Biochemist: The target is a STAS domain-containing protein from Amycolatopsis: MSTFLESPPAKHHARTSPGRPPATGTASVRSPDPGGSLRLTVIRPDPATAVIEVGGELVAATAPRLAHLLGPRLTSALRTVVIDLSAVTSLDTIGLGVLVHAWHQAAVTGRALKLVTGPGGVKRALENAGLDTRA

The starting binder is a nanobody, numbered sequentially rather than by an antibody scheme: QVKLQESGGGLVQPGESLTLSCAVSVRISSFNALGWYRQAPGKQREMVASILRNGLAFYLDSVKGRFTVSRDNTKNTVKLQMNSLKPEDTAIYYCNALKDRGGGIAAYWGQGTQVTVSS

In silico complex, binder last:
Amino acid sequence: MSTFLESPPAKHHARTSPGRPPATGTASVRSPDPGGSLRLTVIRPDPATAVIEVGGELVAATAPRLAHLLGPRLTSALRTVVIDLSAVTSLDTIGLGVLVHAWHQAAVTGRALKLVTGPGGVKRALENAGLDTRA
Amino acid sequence: QVKLQESGGGLVQPGESLTLSCAVSVRISSFNALGWYRQAPGKQREMVASILRNGLAFYLDSVKGRFTVSRDNTKNTVKLQMNSLKPEDTAIYYCNALKDRGGGIAAYWGQGTQVTVSS
Repeated sequence: MSTFLESPPAKHHARTSPGRPPATGTASVRSPDPGGSLRLTVIRPDPATAVIEVGGELVAATAPRLAHLLGPRLTSALRTVVIDLSAVTSLDTIGLGVLVHAWHQAAVTGRALKLVTGPGGVKRALENAGLDTRA
Repeated sequence: QVKLQESGGGLVQPGESLTLSCAVSVRISSFNALGWYRQAPGKQREMVASILRNGLAFYLDSVKGRFTVSRDNTKNTVKLQMNSLKPEDTAIYYCNALKDRGGGIAAYWGQGTQVTVSS
């Protein structure tokens, strides 16, 4: 049973990561974090789209890693950013705040942002918050 | 046509409070997120507060604990209660609404209202 708390700060630090220029076709950046339990993979299905596959726990301890990947991409030349949450097993209010901030940043910069979920608790939590998801 | 109209800005002294209000021309329950941005002279526009359809609210770190965003679905308004105002809160404040339209996020903006906190 997950509970979402009110009013976490949606603090965003847009520090440039040693991010990877996206490669043609499928490219993945795997962040090893066996103690942190969050897995992030960036895929470029075409030159205008980045897909960030998120697995495991998107919670206060791990959420800054996702925010770090999202910031540069939402201010880049990409037209579409997809956050694939289908492998996320836990989502707290801090993790949700990262997604809300990305949503606002995409709107301000004119990018499309899409949230993809599988069935289950994460999908219901996002829908209860009023964030539309994709299958 | 979605129209957002802010009111309630003005000049106040440090430590005082101010309530901004945003009247929205359509039912606000249709938006995924509502909130407030601000832009100080020479700075980039930044999100101050956002409130989701389920009532969860998110804030800029520097205003957390001092500002409260709220929504009234009956009156079709979004409010920002600003307490303990500081000179660094001086900015034009913009009401904002976001709606996912399938192909992207549509953003709607008000005209802005000036908040000035004098020294």

Where does it sit?

Structural biologist: On the target's helical face around V100, W103 and H104, and the stretch from N128 to R134. All structures and binding outcomes here are computed, not measured.

Biochemist: In the binder's CDR1, N32 meets target W103 and hydrogen-bonds to G130's backbone, while G104 in CDR3 has no steady contact. Is N32S+G104H a gain-of-binding variant?

Structural biologist: No, predicted binding is about neutral. The pose shifts, but serine, also small and polar, keeps asparagine's contacts, and the histidine finds no lasting partner. The starting design remains the current lead.

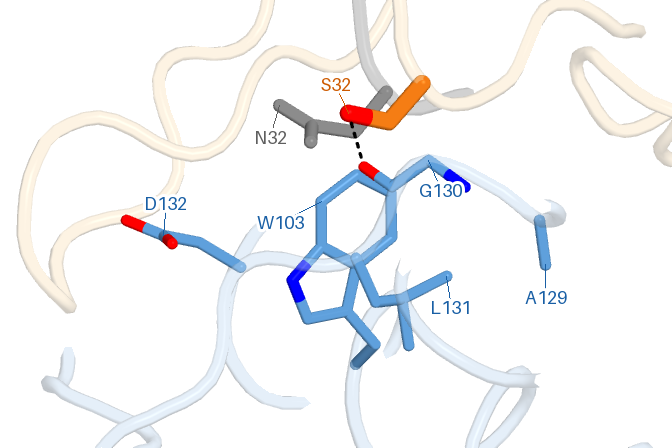
Binder edit N32S near target W103 and G130, with the old side chain gray, the new orange and target residues blue. The close-ups each come from a single predicted structure, whose polar contacts are dashed; the discussion ignores those that don't recur across predictions.

Biochemist: CDR2's R53 rests on target G130, and CDR3's G102 grazes target R134. Would R53Y+G102R be a gain or a loss?

Structural biologist: A large predicted loss, with no reliable pose. The new arginine might repel target R134, though either edit could be responsible.

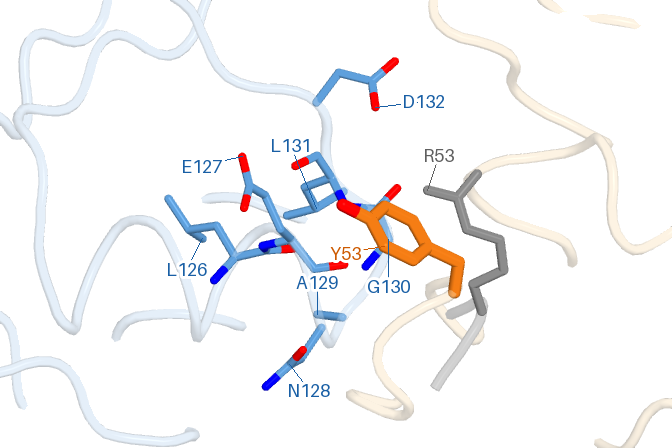
R53Y, overlaid on the earlier pose, near target A129 and G130.

Biochemist: Good or bad at those same positions: R53E+G102S?

Structural biologist: Bad, by prediction, and the placement is uncertain. Glutamate may sit poorly near the target's acidic D132, or the loop may need glycine's flexibility.

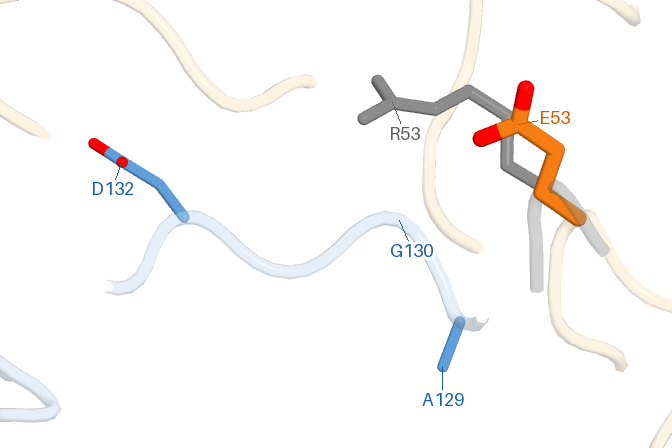
R53E beside target A129, G130 and D132.

Biochemist: CDR3's L98 lies against target W103, H104 and A107. If N32D+L98D, also replacing that hydrogen-bonding asparagine, were the only difference from the current lead, would binding remain the same?

Structural biologist: No, predicted binding drops sharply, with no trustworthy pose. Burying aspartate in leucine's largely nonpolar niche is probably costly.

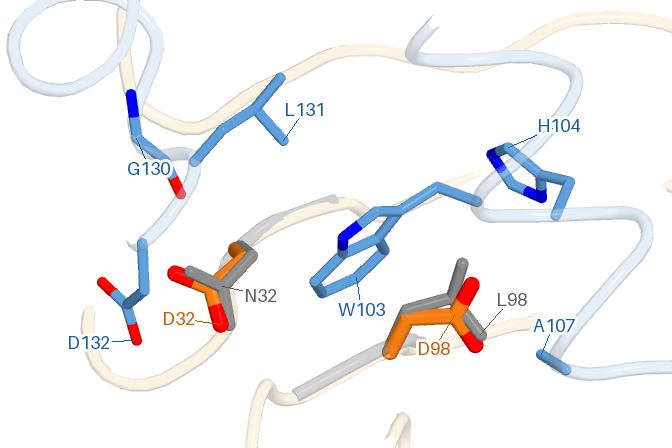
N32D+L98D, overlaid on the earlier pose, near target W103, H104 and G130.

Biochemist: Should N32Q+L98W, at the same two contacts, count as gaining binding?

Structural biologist: No, it loses heavily in the model and finds no settled position. Both side chains grow, so crowding around target W103 is plausible.

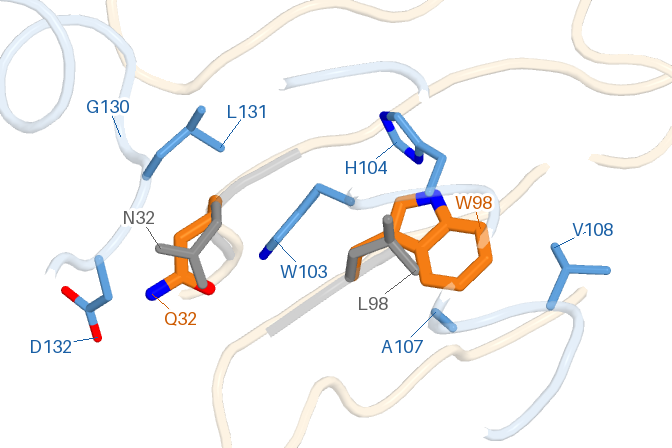
N32Q+L98W around target W103, H104, A107 and G130.

Biochemist: CDR2's L56 brushes target E6 and L96. Gain or loss for L56Y+N32D, again altering the contact with target G130?

Structural biologist: A large predicted loss, without a dependable pose. Aspartate cannot donate a hydrogen bond as asparagine can, which may matter, but N32D never appears alone.

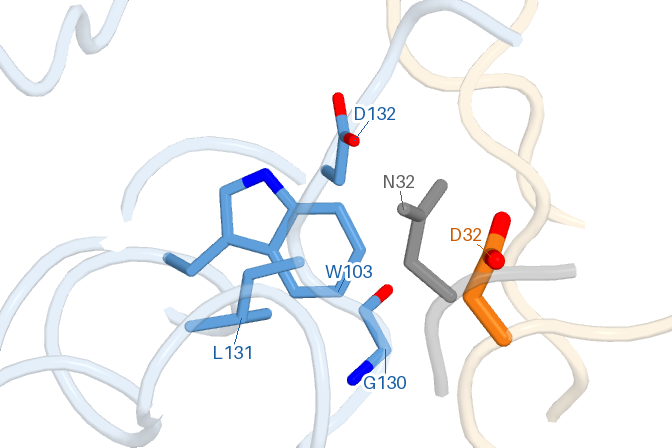
N32D near target W103, G130 and D132.

Biochemist: CDR2's S50 hydrogen-bonds to target H104. Is S50D good or bad?

Structural biologist: Bad for predicted binding, leaving the pose in doubt. Aspartate can pair with histidine, but this spot probably suits a small, neutral hydroxyl better.

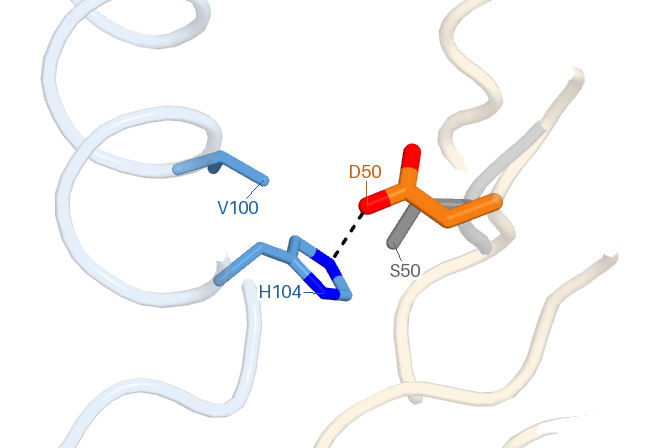
S50D beside target V100 and H104.

Biochemist: In CDR2, A57 skims target S7, and F58 covers target T93, L96, G97 and V100. Would binding stay the same with A57Q+F58Y?

Structural biologist: No, it is predicted to fall steeply, with no clear docking. Target G97 lacks a side chain, letting a ring lie close; an added hydroxyl might spoil that, though glutamine could also interfere.

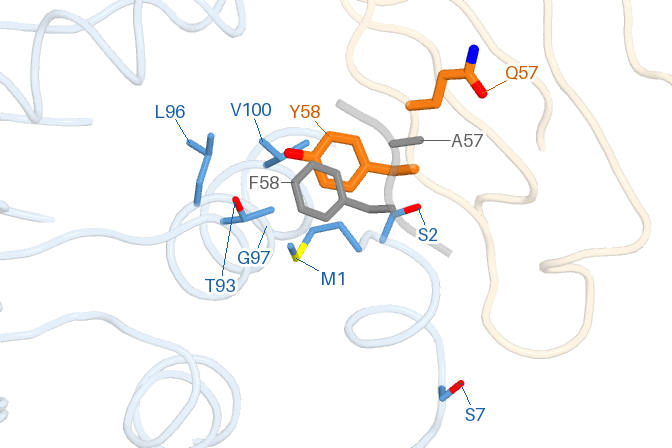
A57Q+F58Y near target S7, T93, L96, G97 and V100.

Biochemist: CDR2's L52 contacts target V100 and A129, beside R53 on target G130. Does L52I+R53G gain binding?

Structural biologist: No, the model shows a large loss and no credible pose. Isoleucine branches nearer the backbone and may fit differently, while glycine may loosen the loop.

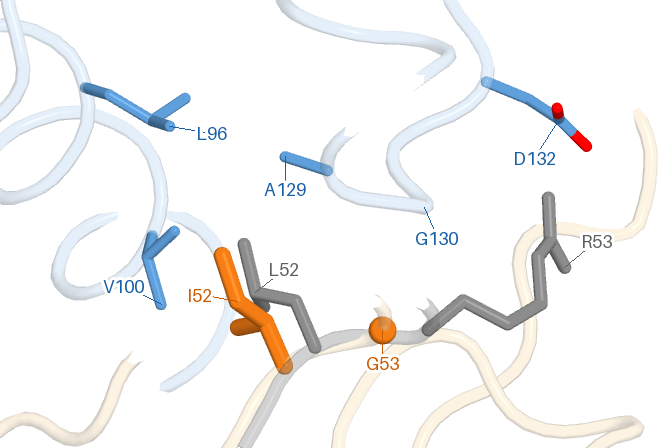
L52I+R53G near target V100, A129 and G130.

Biochemist: CDR2's N54 touches target N128 and A129, hydrogen-bonding to N128's backbone. Gain or loss for S50L+N54V, which also replaces target H104's serine partner?

Structural biologist: A large predicted loss, with the placement unresolved. Neither new side chain can hydrogen-bond, a likely cost.

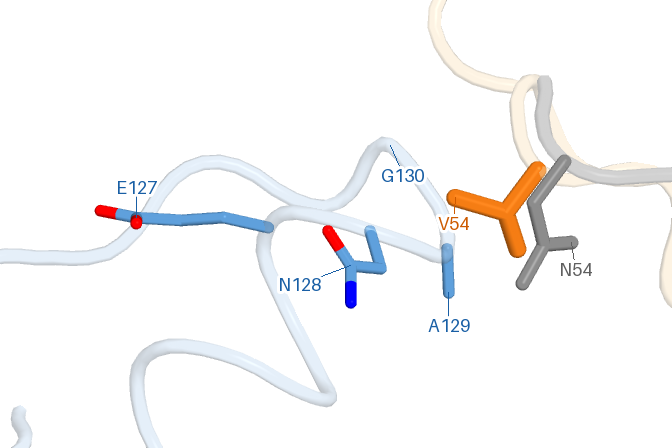
N54V, overlaid on the earlier pose, near target N128 and A129.

Biochemist: Good or bad: L98Y alone, at the leucine against target W103, H104 and A107?

Structural biologist: Very bad in the prediction, with no reliable pose. Alongside the aspartate and tryptophan variants, this suggests a niche suited to a medium aliphatic side chain.

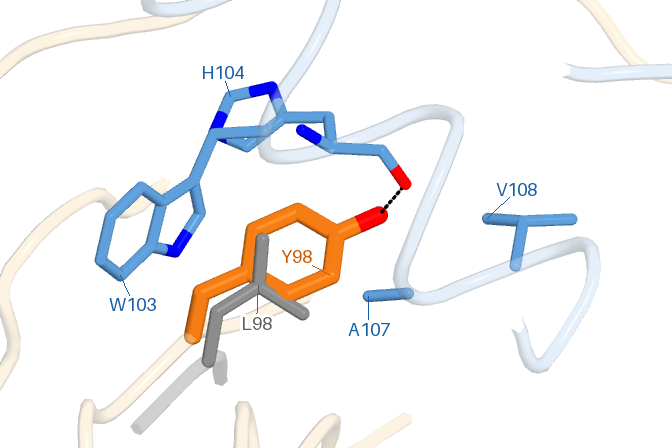
L98Y against target W103, H104 and A107.

Biochemist: If L52N were the only difference, at the contact with target V100 and A129, would binding hold steady?

Structural biologist: No, predicted binding decreases greatly and the pose becomes uncertain. Asparagine is near leucine's size but polar, so this patch probably wants a hydrophobic partner, perhaps specifically leucine's shape.

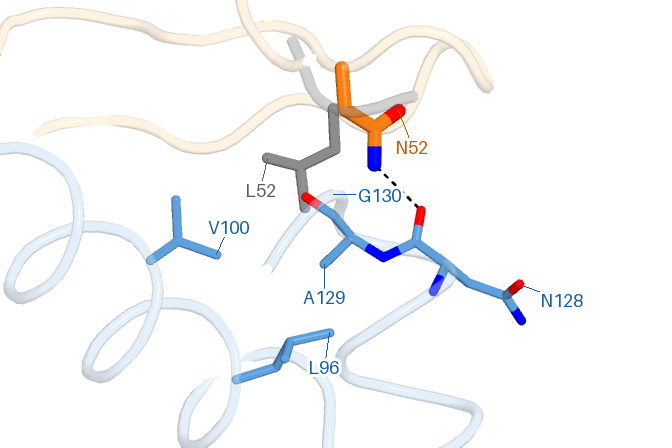
L52N near target L96, V100 and A129.

Biochemist: CDR2's Y59 has no steady contact, and CDR3's N96 just reaches target H104. Is Y59F+N96Y a gain-of-binding variant?

Structural biologist: No, it loses predicted binding and lacks a convincing pose. Tyrosine may crowd target H104, but these sparse contacts explain little.

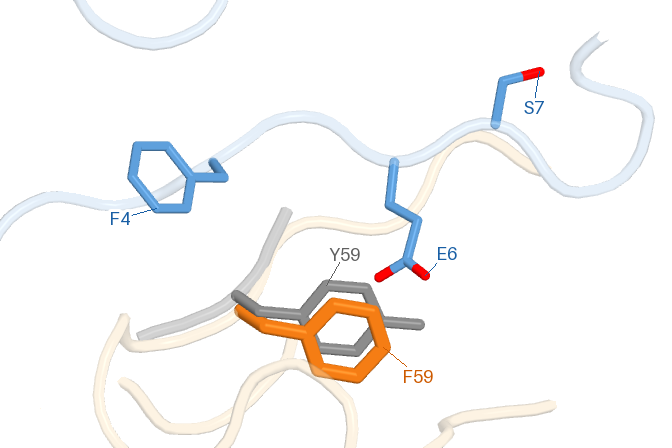
Y59F with target F4, E6 and S7.

Biochemist: Gain or loss for R53L+Y59F, pairing that uninvolved tyrosine with the arginine on target G130?

Structural biologist: A predicted gain, making this the current lead. The pose shifts: L53 lightly touches target A129 and G130, F59 grazes target H101, and binder F58 loses target T93. Such faint contacts explain neither the gain nor which edit supplies it. Still, Y59F now looks a less likely culprit in the previous variant.

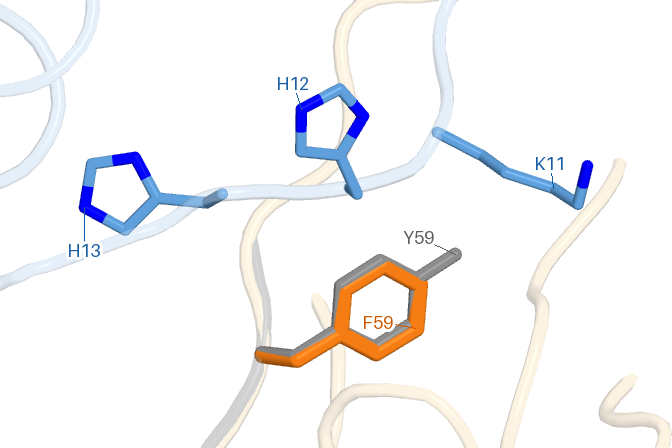
Y59F, with the old binder overlaid on the new pose, and target K11, H12 and H13.

Biochemist: Now L53 skims target A129 and G130, and F58 covers target L96, G97 and V100. Good or bad: L53P+F58L?

Structural biologist: Very bad, as modelled, with no firm placement. Proline may distort CDR2, and leucine lacks the ring's flat face.

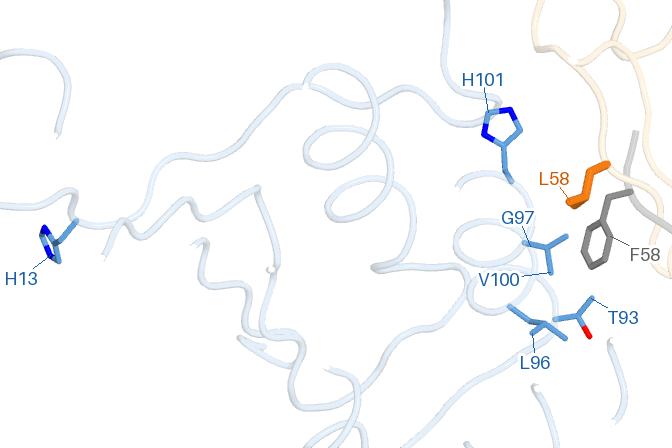
F58L near target L96, G97 and V100.

Biochemist: CDR1's A33 only just reaches target W103 and H104. With A33I as the sole difference, would binding remain the same?

Structural biologist: No, predicted binding rises greatly, and this becomes the current lead. Isoleucine nestles against target V100, W103 and L131, probably filling a hydrophobic hollow that alanine leaves empty. As the pose shifts, binder F58 regains target T93 and binder I105 reaches target L113. That apparently outweighs lost packing of binder S50, D100 and W109 against target H104, D132 and V108, respectively.

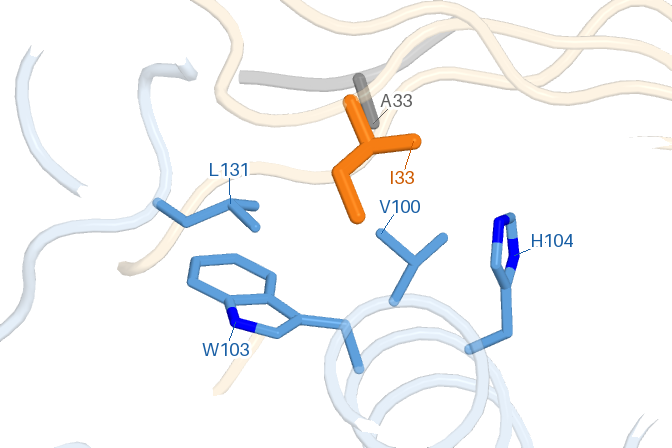
A33I among target V100, W103, H104 and L131.

Biochemist: L56 brushes target L96, and the binder's A106 in CDR3 has no steady contact. Does L56I+A106V gain binding?

Structural biologist: Yes, it gains in the prediction and becomes the current lead. I56 sits more fully against target L96, which may help. V106 still lacks a steady partner, though an indirect contribution remains possible.

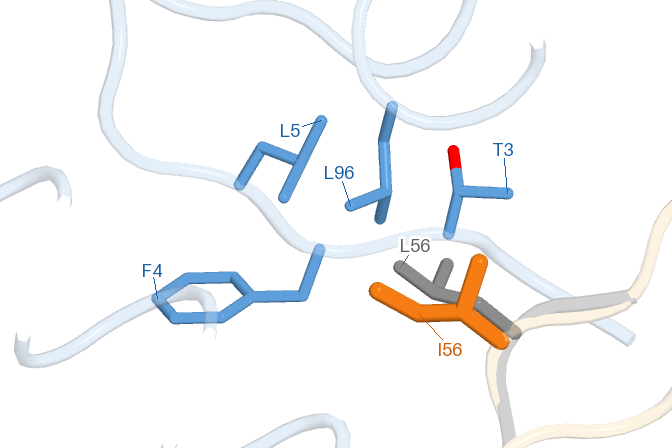
L56I near target F4, L5 and L96.

Biochemist: I56 rests on target L96, and F58 spans target T93, L96, G97 and V100. Gain or loss for I56D+F58I?

Structural biologist: A large predicted loss, with no dependable pose. Adding a charge and removing the ring probably both weaken this nonpolar contact.

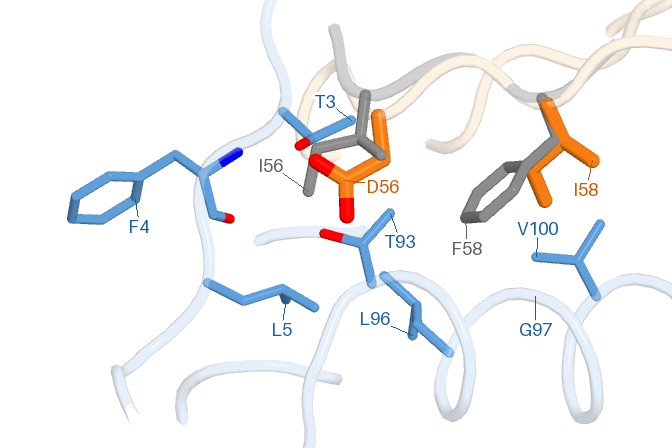
I56D+F58I, overlaid on the earlier pose, near target T93, L96, G97 and V100.

Biochemist: Which design is best overall?

Structural biologist: The one carrying A33I+R53L+L56I+Y59F+A106V, with a confidently modelled interface and far better predicted binding than the start: QVKLQESGGGLVQPGESLTLSCAVSVRISSFNILGWYRQAPGKQREMVASILLNGIAFFLDSVKGRFTVSRDNTKNTVKLQMNSLKPEDTAIYYCNALKDRGGGIVAYWGQGTQVTVSS

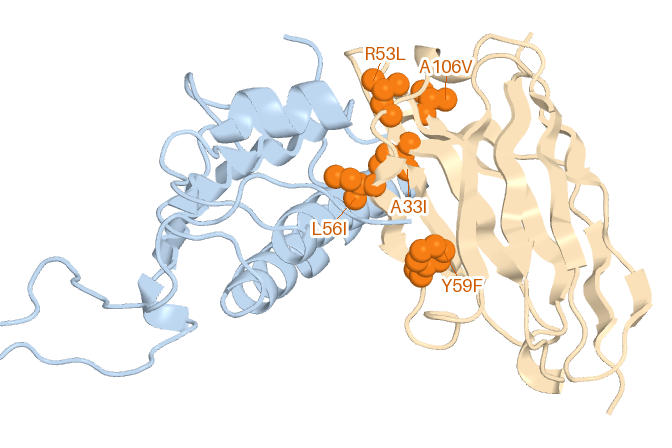
The final complex, target pale blue and binder pale orange, with side chains differing from the start as orange spheres.

Biochemist: So what does this target want from a binder?

Structural biologist: The predictions favor closely fitted hydrophobic side chains: I33 against target V100, W103 and L131; L52 against target V100 and A129; and L98 against target W103, H104 and A107. Binder I56 and F58 cover the patch around target L96, though their support comes from paired edits.

Polar contacts frame that core in the model. Binder Y37 and S50 hydrogen-bond to target H104, while binder N32, L53, D100 and I105 bond to the target backbone at G130, A129, R134 and R111, respectively. Serine also appears tolerated at binder position 32.

The predictions most clearly disfavor aspartate at binder position 50, asparagine at 52 and tyrosine at 98, and every variant replacing F58 fares poorly. They favor filling spare nonpolar space beside target W103 while preserving the size and chemistry of side chains that already fit.